The starting design was a 74-residue minibinder that laid two strands, its first helix and the following loop against a helical surface of its target, a Tc1-like transposase DDE domain-containing protein from Clupeocephala. Every structure here was predicted, and every judgment of binding was inferred from those predictions rather than measured.

Target sequence: MKQLYRVPFQRNSDIVKEARFQYVQRIMEFEAEGAHQKFIFVDEAGFNLCEVRSRGRNIIGQRATVTVPGQRGANITMCAAISKDGVLCHIPTIGPYNTERLITFLDALKEILIPPEERGLLRPGMTLYVIIWDNVAFHHSRLVNEWFAAQPRIMMQFLPAYSPFLNPIEEFFSAWRWKVYDHRPYEQMPLLEAMNAGCLAIGAENCQGWIRHARRYFPRCIARENIQCDVDENLWHNRQERMD

Starting binder sequence: DLLAAARRAARRLLREWGFDEADYTERIELDEEYTRDRPPDTQAFGLTVTTRSGRETPFRVVLVDGRFYLKLAA

Backbone model:
């Protein structure tokens, strides 16, 4: 019986290395176009209380008091947006994100980024926003594409496949989970409050550091080098495991 | 002069884009061909970054409206 690791061989295929080069080239082009560009990383992550035990912590009394009916099959999903200015938007939901919930999140993010008096306007000097997220079918849906097509100041850019080291939101979710666990959540409603508190505890300086850390891979992407990720690859689980 | 300003900007931009100054040398020169085909307030410089392994990467440093930007040349 083959023991299949979840990290695919193709992390360093020629196709993926070329995609990394083109991604960095595009990011540089966004800044070189003379506009005030702001990059925003968006992603969704599930939360599972069982991870507290795998980190050597015990949640005393947790089993009896925080389990809701159907907890085994129910997931809490956080959608978040981060930039060099910090955590811009975060909306948890009970159950998986679907396209309608994602559109609601994008609308909420737009309200934060663009004041009502500026909507529909595009003038020289206005900030342009580039949403960077992974290349999954959920982010390609017709409704999502139509949402972006209607935005004069907001556009999207996909991350290259098999490249979590280029995505600073991976570090955000890792840090956020620790902060949530430290609040010792006991019920779904207290859990959602702990998840919000975890986001509020993360500052702009944290996000700036993660963005700089991801950018340290850019020279290797430009060089089309093999990249071995020294980050715990178990975070792949949040990315819908790749089946070849 | 302008070339010296472009070289200083190139070092800053390379640092912002993840390059460690200890790991490369750079050569920069005015890119008259690129500049000729652009609006008059645009100037460009060819920037070749050579790593310690000897790998060369061509960049372009572009001056637009008093600000320098970094691009991959190809």
């Amino acid at each position: 019986m083959k023991q299949l690791y979840r990290v695919p061989f193709q992390r360093n295929s020629d196709i993926v290395k070329e995609a990394r080069f083109q991604y960095v080239q595009r990011i540089m082009e966004f800044e070189a176009e003379g506009a005030h560009q702001k990059f925003i990383f968006v992603d969704e992550a599930g939360f599972n209380l069982c991870e507290v035990r795998s980190r050597g912590r015990n949640i005393i009394g947790q089993r009896a008091t925080v389990t809701v009916p159907g907890q085994r099959g129910a997931n809490i999903t956080m959608c978040a947006a981060i930039s060099k200015d910090g955590v811009l938007c975060h909306i948890p939901t009970i159950g998986p994100y679907n396209t309608e919930r994602l559109i609601t999140f994008l609308d909420a993010l737009k309200e934060i980024l663009i004041p009502p008096e500026e909507r529909g306007l595009l003038r020289p000097g206005m900030t342009l926003y580039v949403i960077i997220w992974d290349n999954v079918a959920f982010h390609h849906s017709r409704l999502v594409n139509e949402w972006f097509a209607a935005q004069p100041r907001i556009m999207m850019q996909f991350l290259p496949a098999y490249s979590p080291f280029l995505n600073p939101i991976e570090e955000f979710f890792s840090a956020w989970r620790w902060k949530v666990y430290d609040h010792r959540p006991y019920e779904q409603m207290p859990l959602l409050e702990a998840m919000n508190a975890g986001c509020l505890a993360i500052g702009a300086e944290n996000c700036q550091g993660w963005i700089r850390h991801a950018r340290r891979y850019f020279p290797r992407c430009i060089a089309r080098e093999n990249i071995q990720c020294d980050v715990d690859e178990n975070l792949w689980h949040n990315r819908q495991e790749r089946m070849d | 002069d302008l070339l010296a300003a472009a070289r200083r900007a190139a070092r800053r931009l390379l640092r912002e884009w993840g390059f460690d100054e200890a790991d490369y040398t750079e050569r920069i020169e005015l890119d008259e061909e690129y500049t000729r085909d652009r609006p008059p307030d645009t100037q460009a410089f060819g920037l070749t970054v050579t790593t310690r392994s000897g790998r060369e990467t061509p960049f372009r440093v572009v001056l637009v409206d008093g600000r320098f930007y970094l691009k991959l040349a190809a």

From the binder's fourth strand, Leu72 nestled among target residues Phe21, Gln25, Met28 and Ile222. Nearby, binder Leu70 touched target Met28, Tyr69 lay against target Glu31 and Ala32, and Lys71 also met that alanine. On the binder's third strand, Phe59 bridged target Met28 and Ile222, while Arg55 rested on target Ala223 and formed a salt bridge with target Glu225. Trp17 of the binder's helix spread over target Ile27, Met28, Glu31, Arg215 and Phe218, and Phe19 in the following loop covered target Pro219 and Ile222. This design was the first reference, and any design that surpassed the reference took its place.

The first edit, T57S, was predicted to be harmful and was dropped. Threonine and serine alike only grazed target Ile222 from the third strand, so the local contact explained little. Elsewhere, binder Tyr69 parted from target Glu31 and binder Lys71 from target Ala32, suggesting that removing a β-branched residue shifted how the sheet sat.

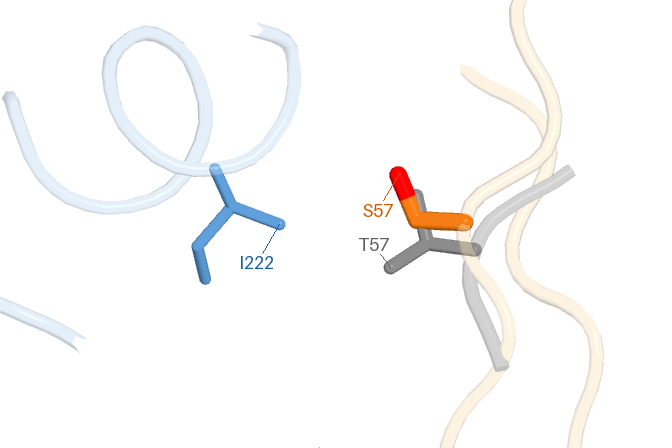
T57S is shown beside target Ile222, with the old side chain in gray, the new one in orange and the target in blue. Only one of the repeated predictions is pictured each time, with dashes for its possible hydrogen bonds; a bond that most other predictions lack is treated as absent in the text.

A design combining F19M, F59P and Y69A was far inferior by the score. It removed three aromatic rings that had covered target Pro219, Ile222, Met28, Glu31 and Ala32, and no reliable binding mode emerged. Proline also lacks the amide hydrogen used in strand pairing, although no single edit could be blamed.

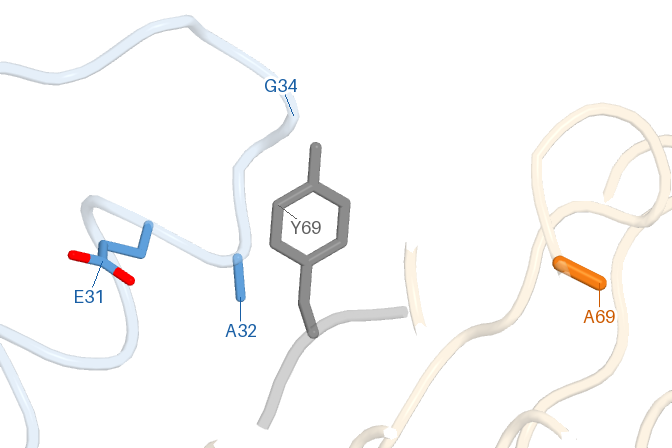
Y69A is overlaid on the reference pose near target Glu31, Ala32 and Gly34.

G18D, F59M and L72S were together predicted to be very harmful. Binder Gly18 had skimmed target Arg215, Arg216 and Pro219, while Phe59 and Leu72 had shared target Met28 and Ile222. The new design could not be placed with confidence, perhaps because a flexible methionine and a small polar serine covered that nonpolar patch poorly.

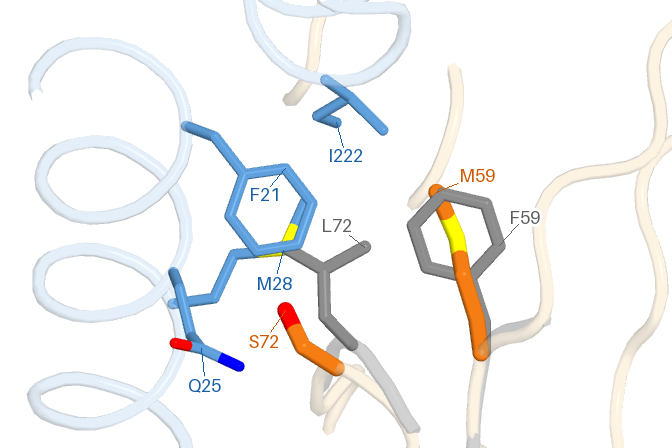
L72S and F59M appear on the reference pose with target Phe21, Gln25, Met28 and Ile222.

With W17N, R55V and A74S, the design was superior by the score and became the reference. Binder Asn17 gave up much of the tryptophan's footprint but kept target Phe218 and formed a hydrogen bond to target Arg215. Binder Val55 lost the salt bridge and only brushed target Ala223, while the terminal Ser74 gained a backbone hydrogen bond to target Gln25. The credit could not be divided, but neither the large indole nor the ion pair appeared essential.

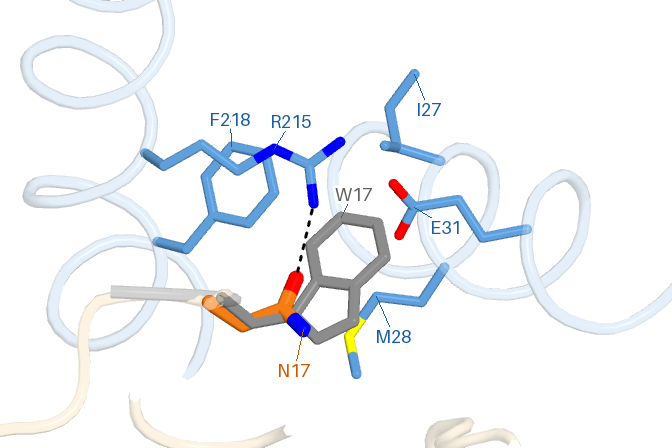
W17N is shown among target Ile27, Met28, Glu31, Arg215 and Phe218.

L72T alone made the design far inferior by the score. The threonine still touched target Met28 and hydrogen-bonded to target Gln25, but the leucine's packing against target Phe21 and Ile222 was gone. A new polar bond apparently could not repay the loss of nonpolar reach.

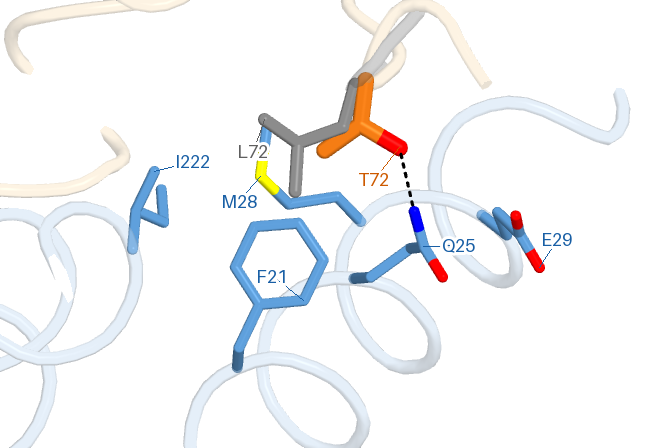
L72T is shown with target Phe21, Gln25, Met28, Glu29 and Ile222.

The combination of N17E, V55S and L72F was predicted to be strongly harmful. Binder Glu17 formed a salt bridge with target Arg215 and touched target Met28, but it left target Phe218 and brought its charge close to the like charge of target Glu31. Binder Ser55 remained marginal, and Phe72 met the same partners as the leucine had. Repulsion or an awkward fit of the larger ring may have been responsible.

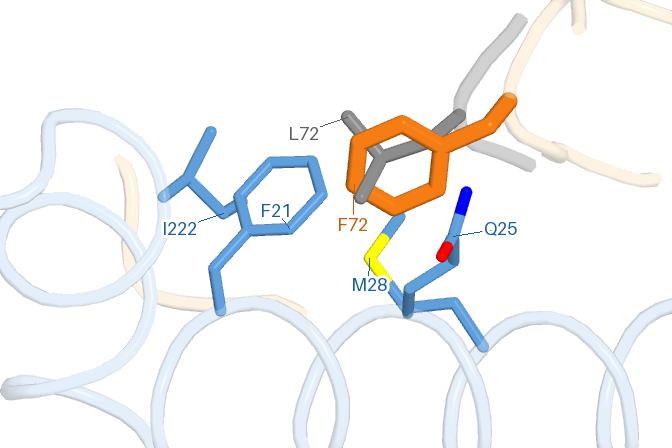
L72F faces target Phe21, Gln25, Met28 and Ile222.

Next came N17L, F19R and T57V, a design far inferior by the score and without a dependable pose. Leucine could not reproduce the asparagine's hydrogen bond to target Arg215, and arginine put a charge where a ring had covered target Pro219 and Ile222. Either seemed a likelier cause than valine, which resembled the threonine that by then rested on target Ile222.

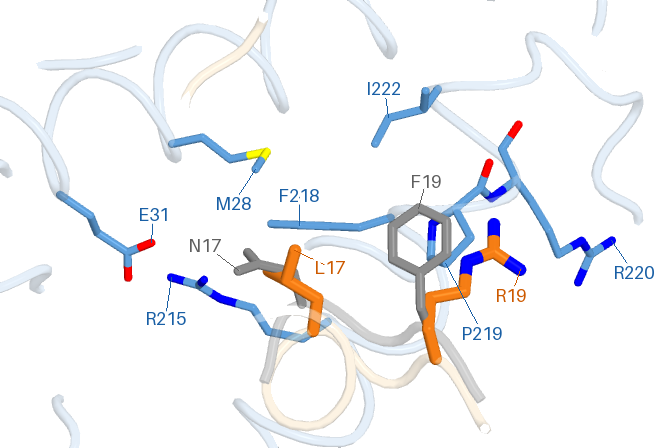
N17L and F19R are laid onto the reference pose near target Arg215, Phe218, Pro219 and Ile222.

The single edit L72H was predicted to be very harmful. Histidine kept target Phe21 and Gln25 but lost target Met28 and Ile222, and an added hydrogen bond from binder Ser74 to target Gln25 did not compensate. As with threonine, a more polar side chain seemed ill suited to this largely hydrophobic site.

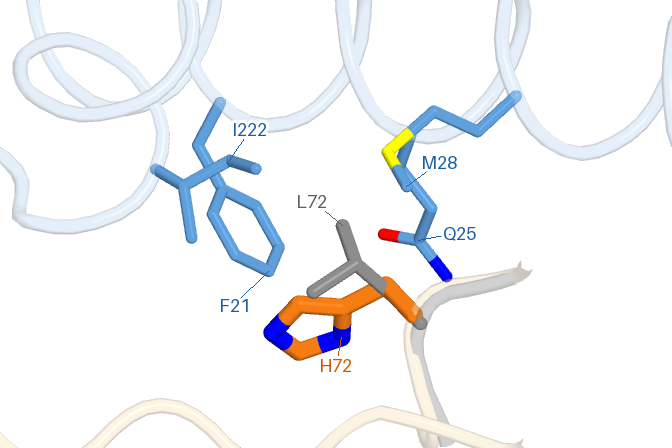
L72H is drawn among target Phe21, Gln25, Met28 and Ile222.

G18Y, Y69M and L70F gave a design that was greatly inferior by the score. Its placement was uncertain, so new contacts offered no explanation. Tyrosine may have strained the glycine's loop beside target Arg215 and Pro219, or the strand edits may have upset the packing on target Met28, Glu31 and Ala32.

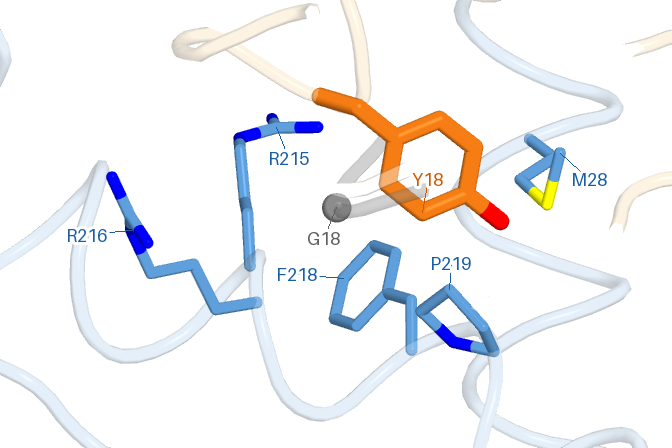
G18Y is shown with target Met28, Arg215, Arg216, Phe218 and Pro219.

On its own, F59V was predicted to be severely harmful. Where the ring had spanned target Met28 and Ile222, valine made no lasting contact. Binder Leu70 also left target Met28, binder Asn17 moved from target Phe218 to Met28, and binder Thr51 met target Ala223. Since valine suits a strand well, the likely fault was lost bulk, with the interface resettling around the gap.

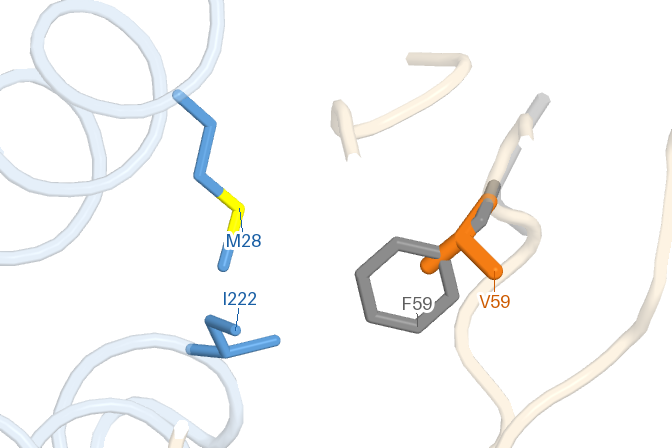
F59V appears opposite target Met28 and Ile222.

The design carrying G18V, R67V and L70V was far inferior by the score, and no trustworthy pose was found. Binder Arg67 had only grazed target Ala35, whereas Leu70 had leaned on target Met28. Shortening that leucine may have mattered, as may replacing a loop glycine with a conformationally restricted valine.

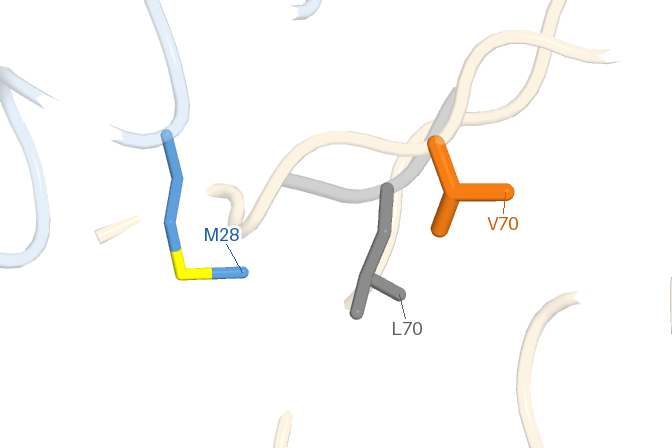
L70V is superimposed on the reference pose beside target Met28.

Y69F, L70Y and L72K were jointly predicted to be very harmful, leaving the binder without a settled position. Lysine brought a charge to the site between target Phe21, Met28 and Ile222, where shedding its water would be costly. The bulkier tyrosine near target Met28 and the missing hydroxyl near target Glu31 could also have contributed.

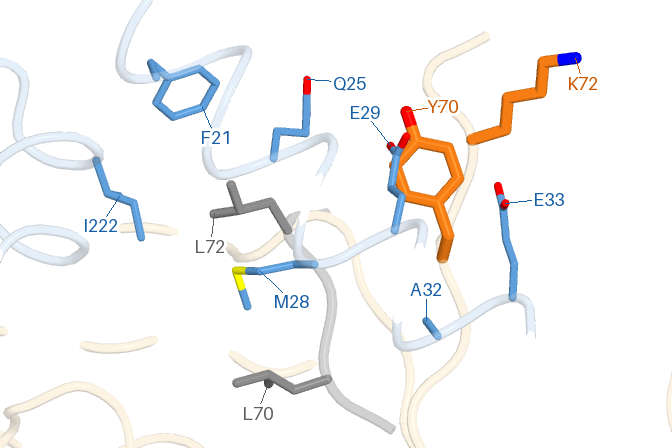
L72K and L70Y are set on the reference pose near target Phe21, Gln25, Met28, Ala32 and Ile222.

R67M, Y69F and L72A likewise produced a design far inferior by the score, with no convincing pose. Alanine was presumably too short to fill the leucine's place against target Phe21 and Ile222, though its effect was not separated from the edits facing target Glu31, Ala32 and Ala35.

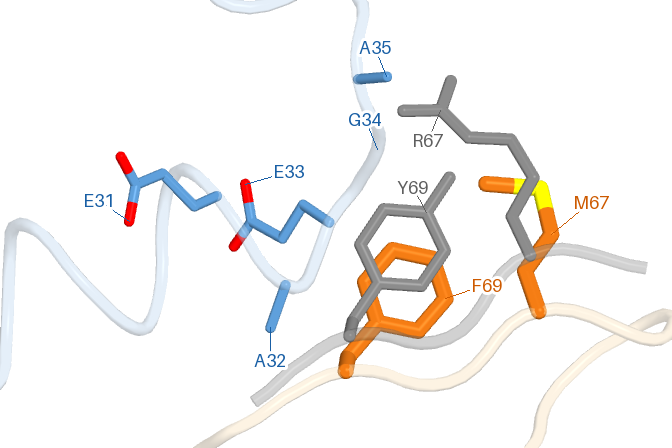
Y69F and R67M are shown along the target segment from Glu31 to Ala35.

A73L was predicted to be helpful and was carried into a new reference. The alanine, in the binder's tail, had made no stable contact, whereas leucine lightly touched target Phe21 and Gln25. Binder Leu72 gained a backbone hydrogen bond to target Gln25 while leaving target Met28, which binder Asn17 now reached. The benefit may therefore have come from reseating of the binder as much as from the new side chain's own contacts.

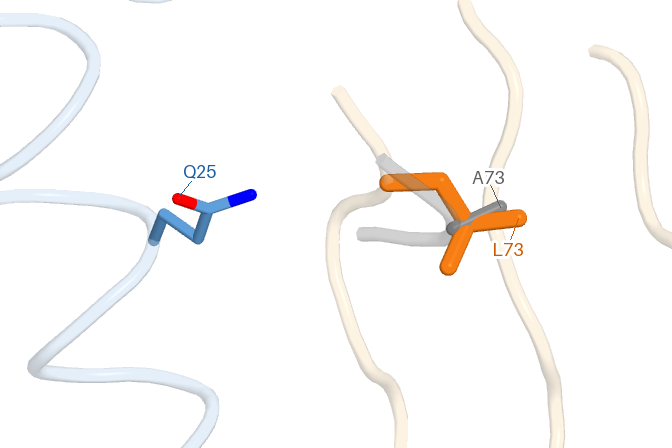
A73L is drawn next to target Gln25.

Adding N17Y, F19M and S74Y left the design far inferior by the score, and its binding mode was unresolved. Binder Asn17 had engaged target Met28, Phe218 and Arg215, and Phe19 had covered target Pro219 and Ile222, while Ser74 by then only skimmed the target. Disturbing the first two was a plausible cause.

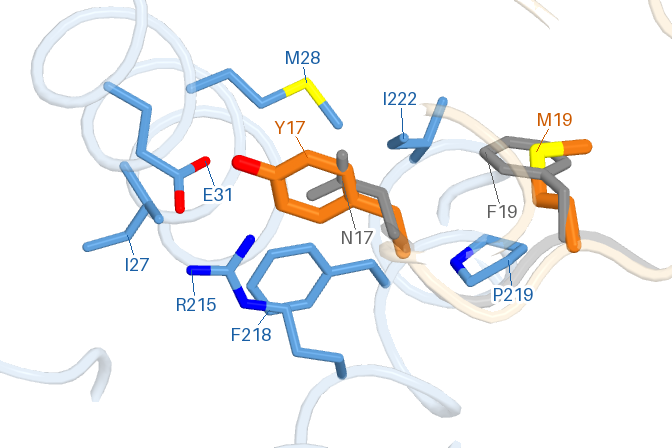
N17Y and F19M are overlaid on the reference pose with target Met28, Arg215, Phe218, Pro219 and Ile222.

E16R, Y69R and K71Y yielded a design superior by the score, and all three were kept. Binder Tyr71 retained the lysine's contact with target Ala32 and added packing and a hydrogen bond with target Glu33. Binder Arg69 held target Ala32 but not Glu31, and Arg16, like the glutamate before it, hardly met target Arg215. Elsewhere, binder Arg67 hydrogen-bonded to the backbone of target Ala32, Val55 settled on target Ala223, and Leu72 regained target Met28. The tyrosine and the more positive overall charge may both have suited this acidic edge, but neither was tested alone.

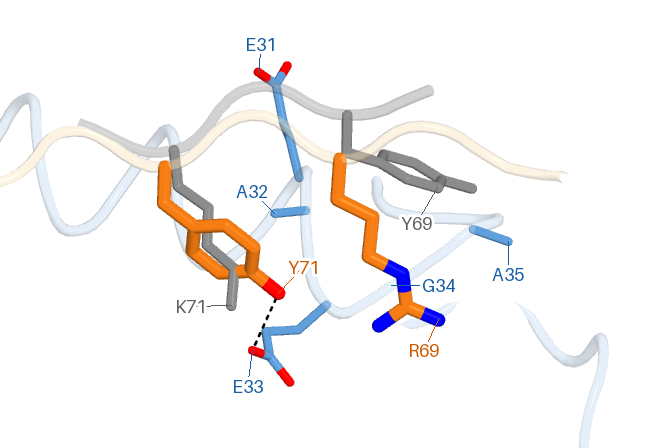
Y69R and K71Y are shown with target Glu31, Ala32, Glu33, Gly34 and Ala35.

That design was the best overall, far superior to the start by the score and with a confidently predicted interface. It carried E16R, W17N, R55V, Y69R, K71Y, A73L and A74S.

Final binder sequence: DLLAAARRAARRLLRRNGFDEADYTERIELDEEYTRDRPPDTQAFGLTVTTRSGVETPFRVVLVDGRFRLYLLS

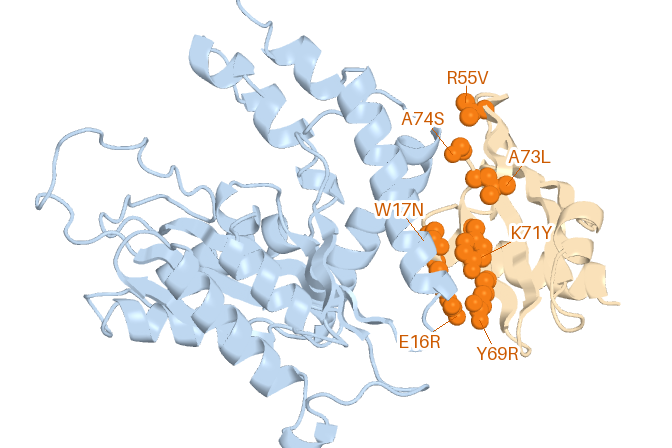
The whole final complex is shown with the target in pale blue, the binder in pale orange and the side chains that differ from the start as orange spheres.

The predictions favored a binder that covered the target's nonpolar patch of Phe21, Met28 and Ile222 with well-fitted hydrophobic side chains. Single edits supported leucine at binder position 72, phenylalanine at 59, a flanking leucine at 73, and threonine over serine at 57. Binder Phe19 over target Pro219, Leu70 over target Met28 and the loop's Gly18 also seemed worth keeping, though they were only changed alongside other residues.

Around that core, the favored designs made hydrogen bonds from binder Asn17 to target Arg215, from binder Tyr71 to target Glu33 and from binder Arg67 to the backbone of target Ala32, along with a backbone bond between binder Leu72 and target Gln25. The predictions argued most clearly against shrinking binder position 59 or putting a small or polar residue at 72. More tentatively, they argued against replacing the binder's loop glycine, removing the ring beside it, or placing an acid near target Glu31.